Researcher: The target is a DUF1257 domain-containing protein from Microcystis aeruginosa: MQNKRGGGGHFSVLRTKITDPEILVKSLQDLGIIVKREANVRGSNGQRVRVDIVAVLEGDYDLGWIRNTDGSFDLIVDILGVAKKHSQTELINSINAKYAVNKTLKEIKERGLN

The starting binder is a nanobody: QVQLVESGGGLVQAGASLRLSCAASGSIDDSNPAVMGWYRQAPGKQRELVAAIISTNDSTNYADSVKGRFTISRDRAKNMVYLQMNSLKPEDTAVYYCNFIEFTTIPVLDSWGQGTQVTVSS

Co-folded model of the target and the binder:
Amino acid sequence: MQNKRGGGGHFSVLRTKITDPEILVKSLQDLGIIVKREANVRGSNGQRVRVDIVAVLEGDYDLGWIRNTDGSFDLIVDILGVAKKHSQTELINSINAKYAVNKTLKEIKERGLN
Amino acid sequence: QVQLVESGGGLVQAGASLRLSCAASGSIDDSNPAVMGWYRQAPGKQRELVAAIISTNDSTNYADSVKGRFTISRDRAKNMVYLQMNSLKPEDTAVYYCNFIEFTTIPVLDSWGQGTQVTVSS
């Protein structure tokens, strides 16, 4: 694999434990993040990747999630963009934490309705 | 967790070279995507990215102000990241920090060294 030439983006695909897109969207909205569905994630040098869910962030870089055949979601992120704006590491971690809380709350509520 | 220790800073004249080293200790899993980088912070200024290298394909990126003068490299066997700084200018005077961002499944890990001073006199 060649080193970066021609200014390509640095998108990485990270497996997550996210399986419920509605809980993901709620979690993003709870954090005050604008969400787009079936849209492009922005990356370095104007590169774009089509994904199922986009967290629209300030600045030049978004976060995206794309569903796998097994129903889990992969996080799509330009890791050079993260290096340029380290607050995104905290944001990614906050999104995952919020998802886990919201999933647990949904499960508790569903059991309580029984 | 990863601990990072920088070395190689010092006081040099304009036009000189220095090589910074960053020793990483702890578990580094090369199968995880990661960015290793050098940042600098001059007095009264924000910390800025100087150079980065991406673990999966060794792609590099440089700040415009250092292109052609600085080179980032790594030694996987020794868990080292280097910054070769040539043709140093007084404007390069700063504390230089090593950084590793490692994208595990959960969480993203963001490790910093304590920094090493580089002072370039005219």
């Amino acid at each position: 694999m060649q080193n970066k030439r021609g200014g390509g983006g640095h998108f990485s695909v990270l497996r997550t434990k996210i399986t419920d897109p509605e809980i993901l969207v709620k979690s993003l909205q709870d954090l005050g993040i604008i969400v787009k569905r079936e849209a492009n994630v922005r990356g370095s040098n104007g590169q774009r990747v089509r994904v199922d869910i986009v967290a629209v962030l300030e600045g030049d870089y978004d976060l995206g999630w794309i569903r796998n055949t097994d129903g889990s979601f992969d996080l799509i992120v330009d890791i050079l963009g993260v290096a340029k704006k380290h607050s995104q590491t905290e944001l990614i971690n906050s999104i995952n934490a919020k998802y886990a809380v919201n999933k647990t709350l949904k499960e508790i509520k569903e059991r309580g309705l029984n | 967790q990863v601990q990072l220790v920088e070395s190689g800073g010092g006081l040099v004249q304009a036009g000189a070279s220095l090589r910074l080293s960053c020793a990483a200790s702890g578990s580094i899993d090369d199968s995880n995507p990661a960015v290793m980088g050098w940042y600098r912070q001059a007095p009264g200024k924000q910390r800025e990215l100087v150079a980065a290298i991406i673990s999966t394909n060794d792609s590099t990126n440089y700040a415009d102000s250092v292109k052609g003068r600085f080179t980032i490299s790594r030694d996987r066997a020794k868990n080292m990241v280097y910054l070769q700084m040539n043709s140093l200018k007084p404007e390069d005077t700063a504390v230089y920090y090593c950084n590793f961002i490692e994208f595990t499944t959960i969480p993203v890990l963001d490790s910093w060294g304590q920094g090493t001073q580089v002072t370039v006199s005219s």

How does it sit?

Modeller: All structures and outcomes here are computed predictions, not measurements. Numbering is sequential along each chain, not by antibody convention.

In CDR3, Phe103 rests on target Leu14, Val77, Ile79 and Val82, while Val108 lies against the target's helical Thr89 and Ile92. Binder Val35, Ile54 and Asn61 cover target Ile79 and Leu80. Binder Tyr39, Asn99, Ile101, Asp110 and Trp112 surround target His86. Each trial modifies the parent, the best design so far.

Researcher: The first trial combines P107T and V108D in CDR3. Pro107 grazes target Asn93, to which Val108's backbone hydrogen-bonds. Does the pair compromise recognition?

Modeller: Yes, predicted recognition suffers severely, with no reliable pose. A charge against target Ile92 is plausibly costly, though neither substitution is isolated.

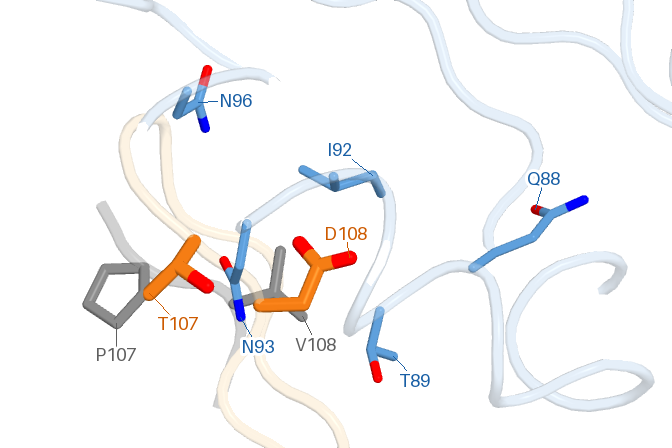
P107T and V108D overlaid on the parent's pose near target Thr89, Ile92 and Asn93, with old side chains gray, new ones orange and target residues blue. These views use one predicted model apiece and draw its polar contacts as dashes; the description keeps to bonds found in a majority of the models.

Researcher: Next, V108D comes with V35Y in CDR1, where Val35 touches target Ile79. How would you categorise the pair?

Modeller: Strongly affinity-reducing in the prediction, with no dependable pose. Tyrosine may crowd the interface, or aspartate alone may be responsible.

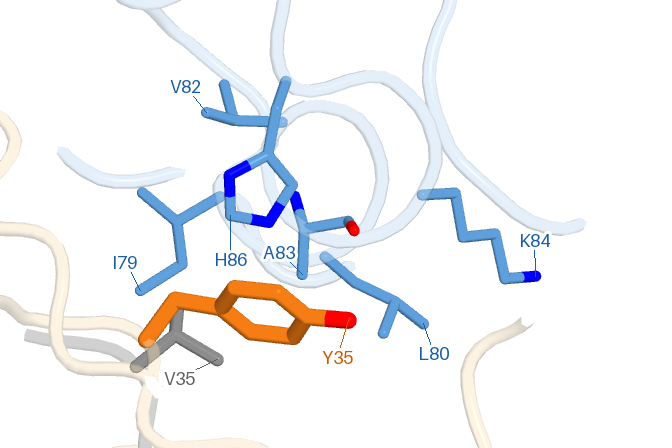
V35Y overlaid on the parent's pose near target Ile79, Val82 and Ala83.

Researcher: V35L and P107G alter those same contacts with target Ile79 and Asn93. Is association less stable?

Modeller: No, modelled association becomes more stable, and both carry forward. Leu35 reaches target Val82 and Ala83 as well as Ile79, while Gly107 skims Asn93 and Asn96. Binder Tyr39 loses target His86, but binder Thr105 gains target Arg15. Fuller hydrophobic packing, a freer loop or both could contribute.

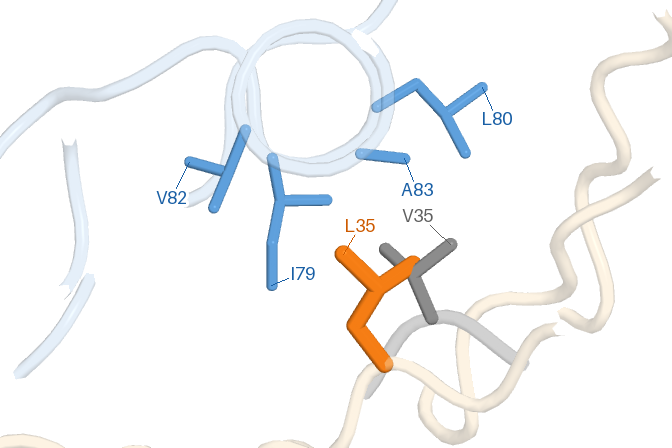
V35L beside target Ile79, Leu80, Val82 and Ala83.

Researcher: In CDR3, Ile101 lies against target His86 and Thr89, and Gly107 makes only those glancing contacts. Do I101P and G107A compromise recognition?

Modeller: Yes, predicted recognition is far poorer, and the pose is uncertain. Proline removes a backbone NH and both substitutions restrict backbone freedom, so either might distort the loop.

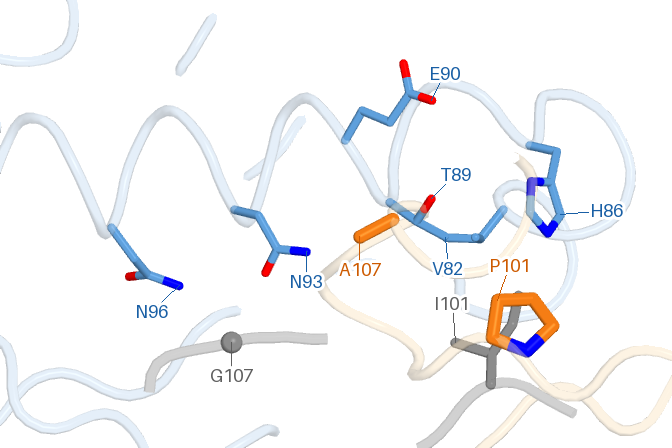
I101P and G107A overlaid on the parent's pose near target His86, Thr89 and Asn93.

Researcher: Asn61 in CDR2 contacts target Leu80. Which category fits N61D?

Modeller: Affinity-enhancing, by prediction, and it joins the parent. Asp61 keeps that contact and forms a salt bridge with target Lys84. Adding a complementary charge without extra bulk probably explains the gain.

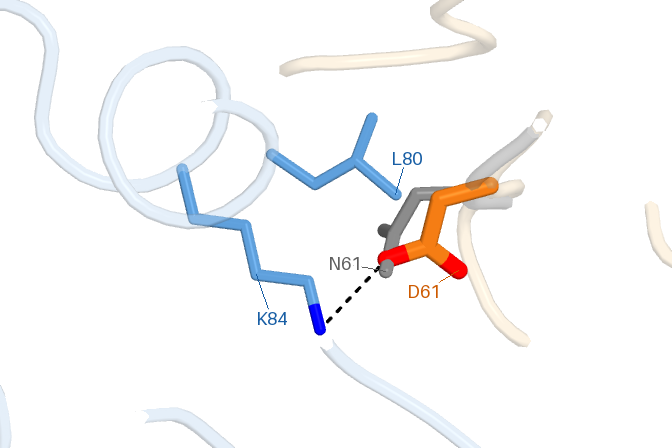
N61D beside target Leu80 and Lys84.

Researcher: Ile106 in CDR3 leans on target Lys17. Does I106G destabilise association?

Modeller: No, computed stability is about the same, and the parent stays. Gly106 only brushes target Lys17 and Asn96, suggesting that the isoleucine's packing adds little.

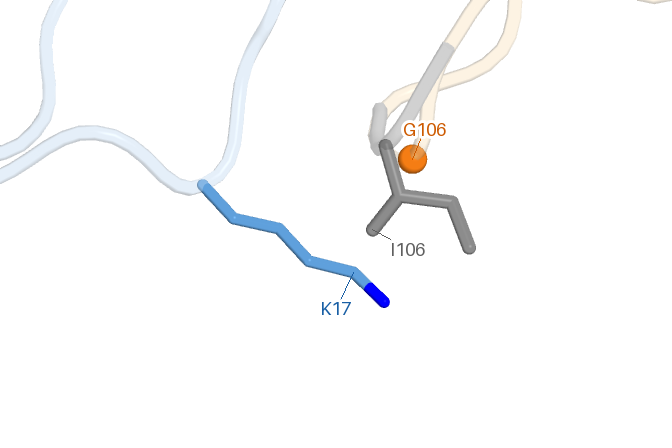
I106G beside target Lys17.

Researcher: Asn99 in CDR3 hydrogen-bonds to target His86. Does N99Q compromise recognition?

Modeller: Yes, predicted recognition drops sharply, and no convincing pose emerges. Glutamine carries the same amide one carbon farther out, so this site probably demands a precise reach.

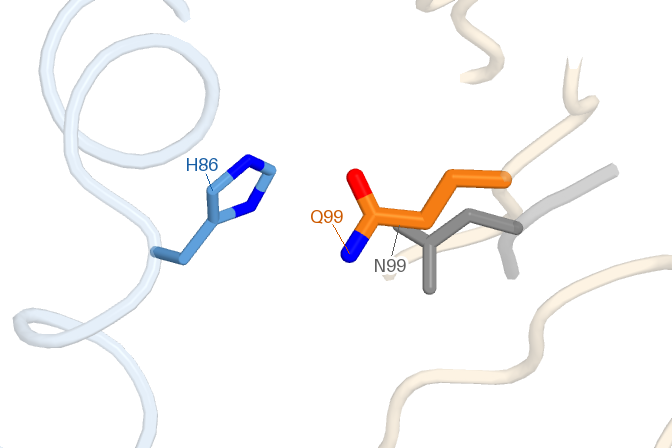
N99Q beside target His86.

Researcher: Asn57 in CDR2 has no persistent target contact. How would you classify N57L?

Modeller: Affinity-reducing, as modelled. Leu57 just grazes target Asn3, and binder Ile106 gains a backbone hydrogen bond to target Asn96. These contacts do not explain the decline.

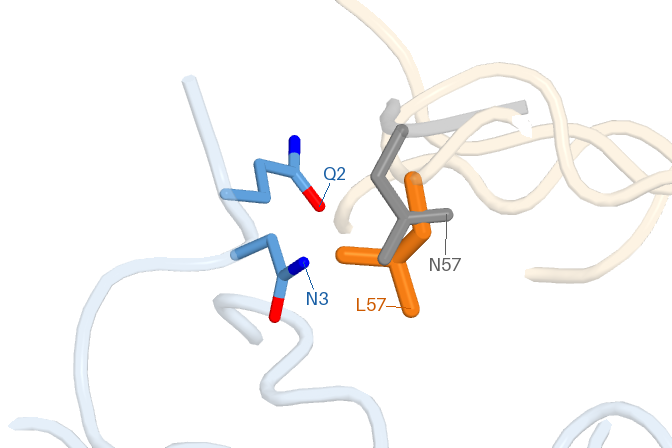
N57L near target Gln2 and Asn3.

Researcher: I106V shortens the CDR3 side chain resting on target Lys17. Is association less stable?

Modeller: No, predicted stability is essentially level, and the parent keeps isoleucine. Valine preserves the contact, and the position again looks tolerant of smaller residues.

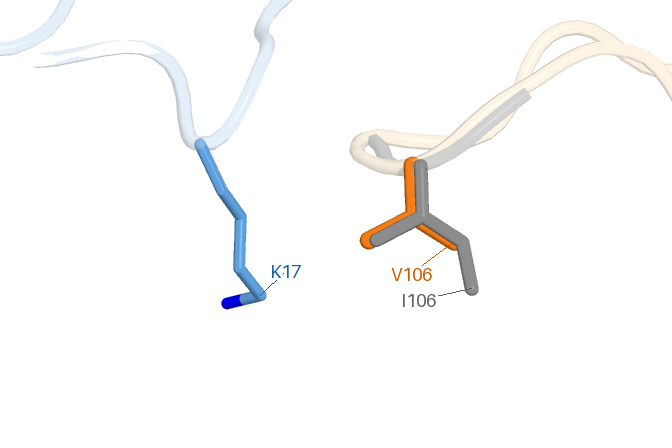
I106V beside target Lys17.

Researcher: I101Y comes with D110T in CDR3. Ile101 contacts target His86 and Thr89, and Asp110 hydrogen-bonds to that histidine. Is recognition compromised?

Modeller: Yes, modelled recognition worsens. Tyr101 keeps the packing and hydrogen-bonds to target His86, but Thr110 merely skims target Thr89, and binder Asn99 also loses its bond to the histidine. The disrupted polar network may outweigh the new bond, though the substitutions cannot be separated.

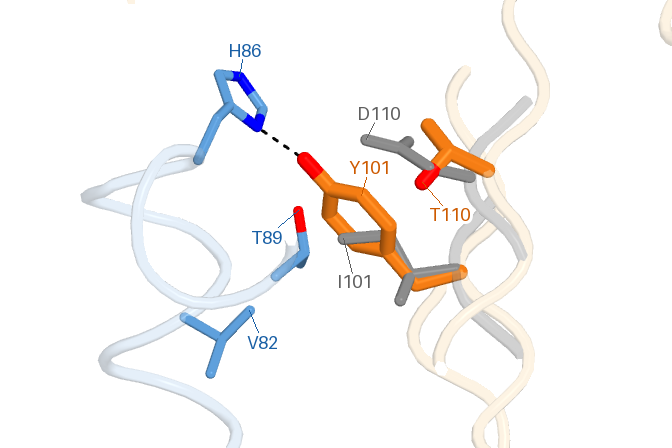
I101Y and D110T near target Val82, His86 and Thr89.

Researcher: Phe103 in CDR3 sits against target Leu14 and Ile79. Where does F103S fall?

Modeller: It is predicted to be strongly affinity-reducing, leaving no trustworthy pose. Small, polar serine presumably cannot cover the hydrophobic patch between the target's strand and helix.

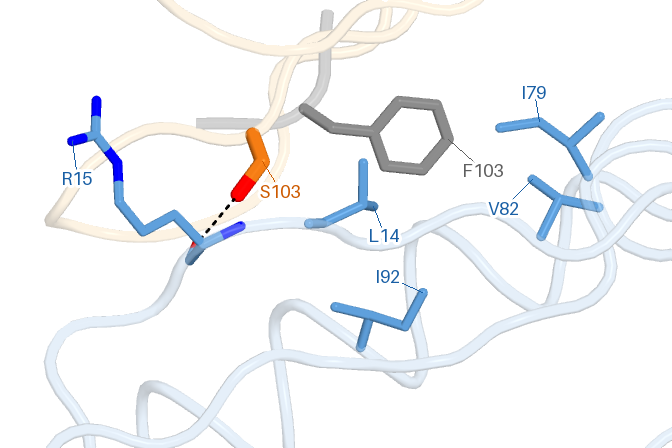
F103S near target Leu14, Ile79 and Val82.

Researcher: F103L changes that same residue, alongside I54T in CDR2, where Ile54 covers target Ile79 and Leu80. Does the pair destabilise association?

Modeller: Yes, computed association is less stable. Leu103 keeps only target Ile79, Thr54 keeps only target Leu80, and other contacts shift. Both smaller side chains probably give up useful hydrophobic coverage.

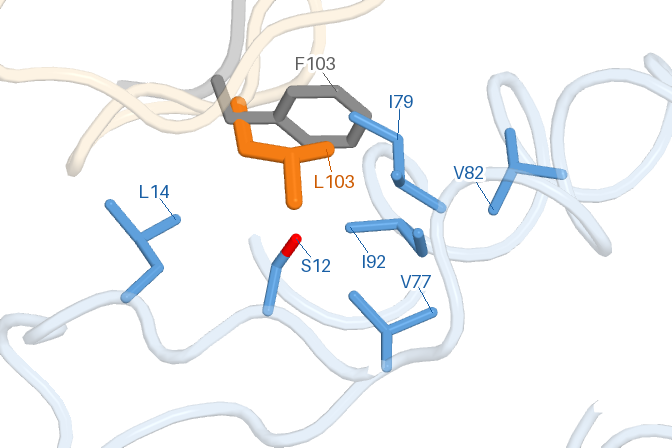
F103L near target Leu14, Val77 and Ile79.

Researcher: Gly107 in CDR3 lightly touches target Asn93 and Asn96. Does G107L compromise recognition?

Modeller: Yes, predicted recognition declines, although binder Ile106 gains a backbone hydrogen bond to target Asn96. Leu107 hardly meets target Asn93, so it may cost loop freedom while burying little.

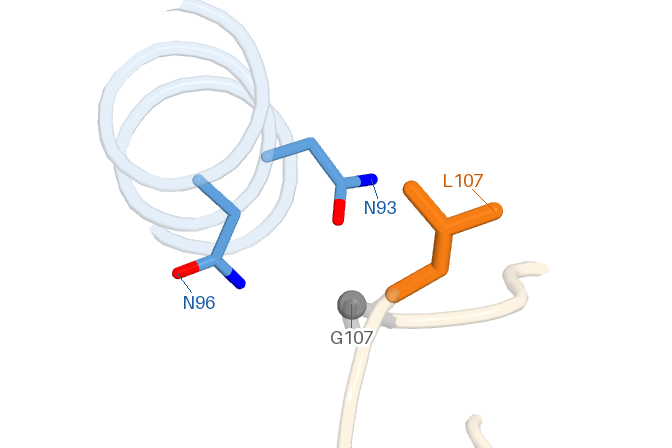
G107L beside target Asn93 and Asn96.

Researcher: Thr60 in CDR2 grazes target Leu80, while binder Ile101 rests on target His86 and Thr89. How would you categorise T60S with I101S?

Modeller: Affinity-enhancing in the prediction, and both enter the parent. Ser60's contact stays marginal. Ser101 hydrogen-bonds to target His86, and binder Asn99 now also packs against that ring. A small polar residue may suit this crowded site, though T60S could contribute.

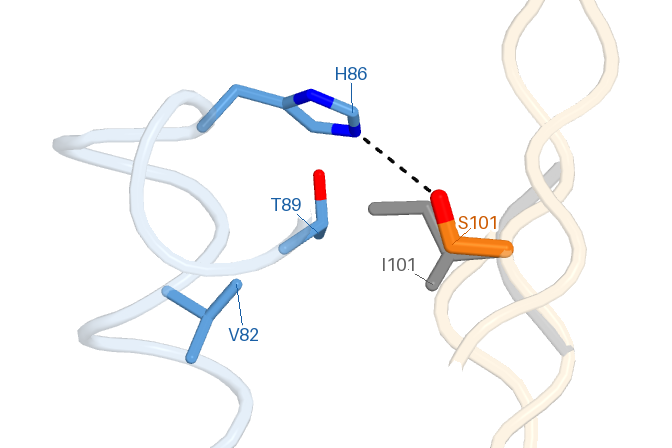
I101S near target Val82, His86 and Thr89.

Researcher: N57D changes a CDR2 residue with no lasting target contact, and S101L replaces the serine bonded to target His86. Is association less stable?

Modeller: Yes, modelled stability falls. Leu101 trades the hydrogen bond for packing against target His86 and Thr89, while binder Tyr39 and Asn99 stop packing against the histidine. Leucine may crowd them out, but N57D is not excluded.

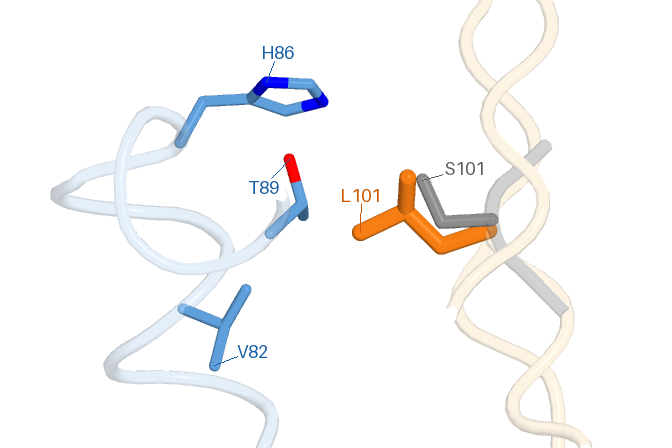
S101L near target Val82, His86 and Thr89.

Researcher: Now N57D comes with D30S in CDR1. Neither original residue steadily touches the target. Is recognition compromised?

Modeller: No, predicted recognition is about the same, and the parent stands. Ser30 remains uninvolved and Asp57 brushes target His10, so both positions appear peripheral.

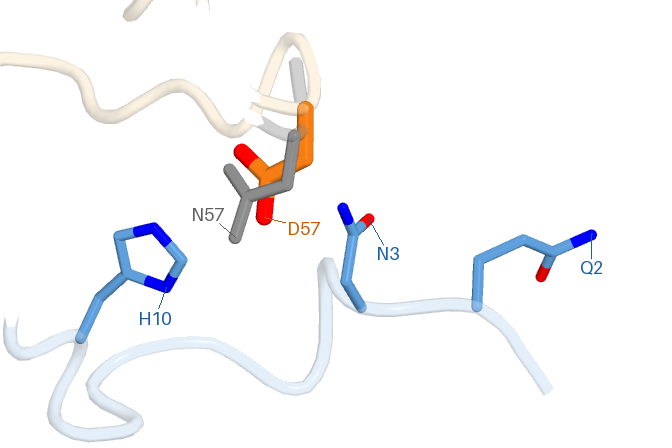
N57D near target Gln2, Asn3 and His10.

Researcher: What category fits D30S, away from the interface, with S101L, again replacing a hydrogen-bond partner of target His86?

Modeller: Affinity-reducing, as computed. Ser30 makes no steady contact, Leu101 lies against target His86 and Thr89, and binder Asn99 again loses its packing. Since D30S and N57D are neutral together, S101L is the likely cause of both declines.

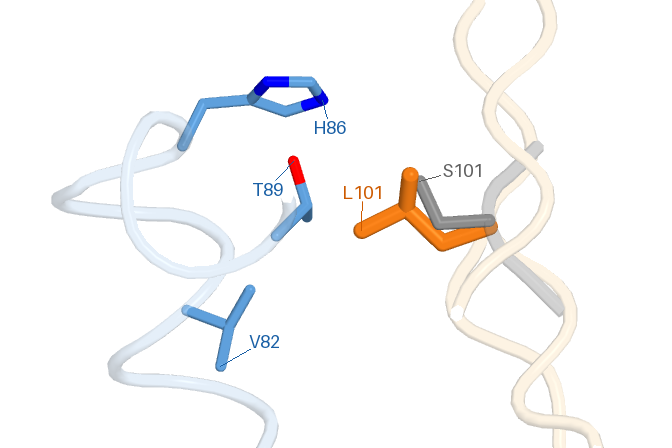
S101L beside target Val82, His86 and Thr89.

Researcher: In CDR3, Thr105 lies along target Arg15, Thr16 and Lys17, bonding backbone to backbone with the lysine. Binder Val108 still meets target Thr89, Ile92 and Asn93. Do T105W and V108S destabilise association?

Modeller: Yes, predicted association is far less stable, with no credible pose. Tryptophan might disrupt the backbone pairing, and serine might sacrifice hydrophobic packing. Either could suffice.

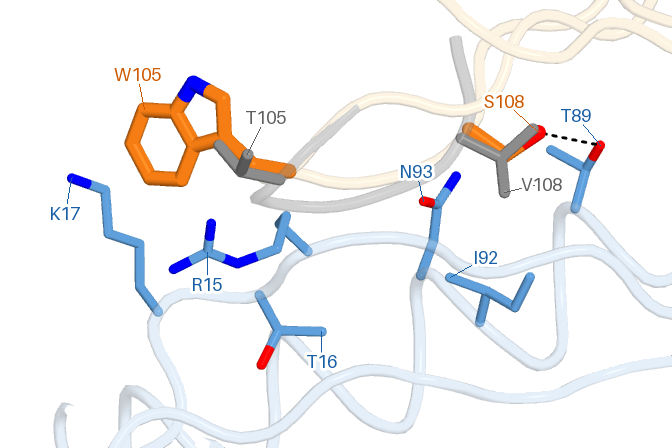
T105W and V108S near target Arg15, Lys17, Thr89 and Ile92.

Researcher: Which design is best overall?

Modeller: The one carrying V35L, T60S, N61D, I101S and P107G. It is predicted to bind far better than the start, with a confidently modelled interface: QVQLVESGGGLVQAGASLRLSCAASGSIDDSNPALMGWYRQAPGKQRELVAAIISTNDSSDYADSVKGRFTISRDRAKNMVYLQMNSLKPEDTAVYYCNFSEFTTIGVLDSWGQGTQVTVSS

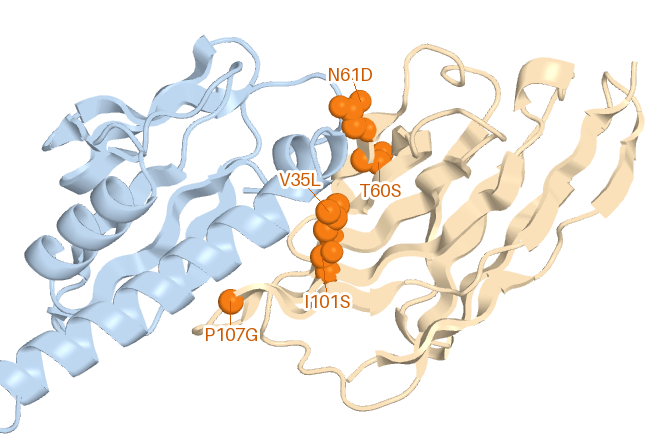
The final complex, with the target pale blue, the binder pale orange and substituted side chains as orange spheres.

Researcher: What does this target want from a binder?

Modeller: The predictions favor hydrophobic coverage of target Leu14, Ile79, Leu80 and Ala83 by binder Phe103, Ile54 and Leu35, with acidic Asp61 facing target Lys84. Around target His86, they favor short polar side chains, binder Asn99, Ser101 and Asp110, flanked by aromatic Tyr39 and Trp112. Along CDR3, they favor Thr105 against target Lys17, flexible Gly107, and nonpolar Val108 on target Ile92.

They argue against lengthening binder Asn99, shrinking Phe103, or placing leucine at 57, 101 or 107. Polar residues at 108, large aromatics at 35 or 105, and proline at 101 also look risky, though that evidence comes only from paired substitutions. Binder positions 30 and 106 appear more forgiving.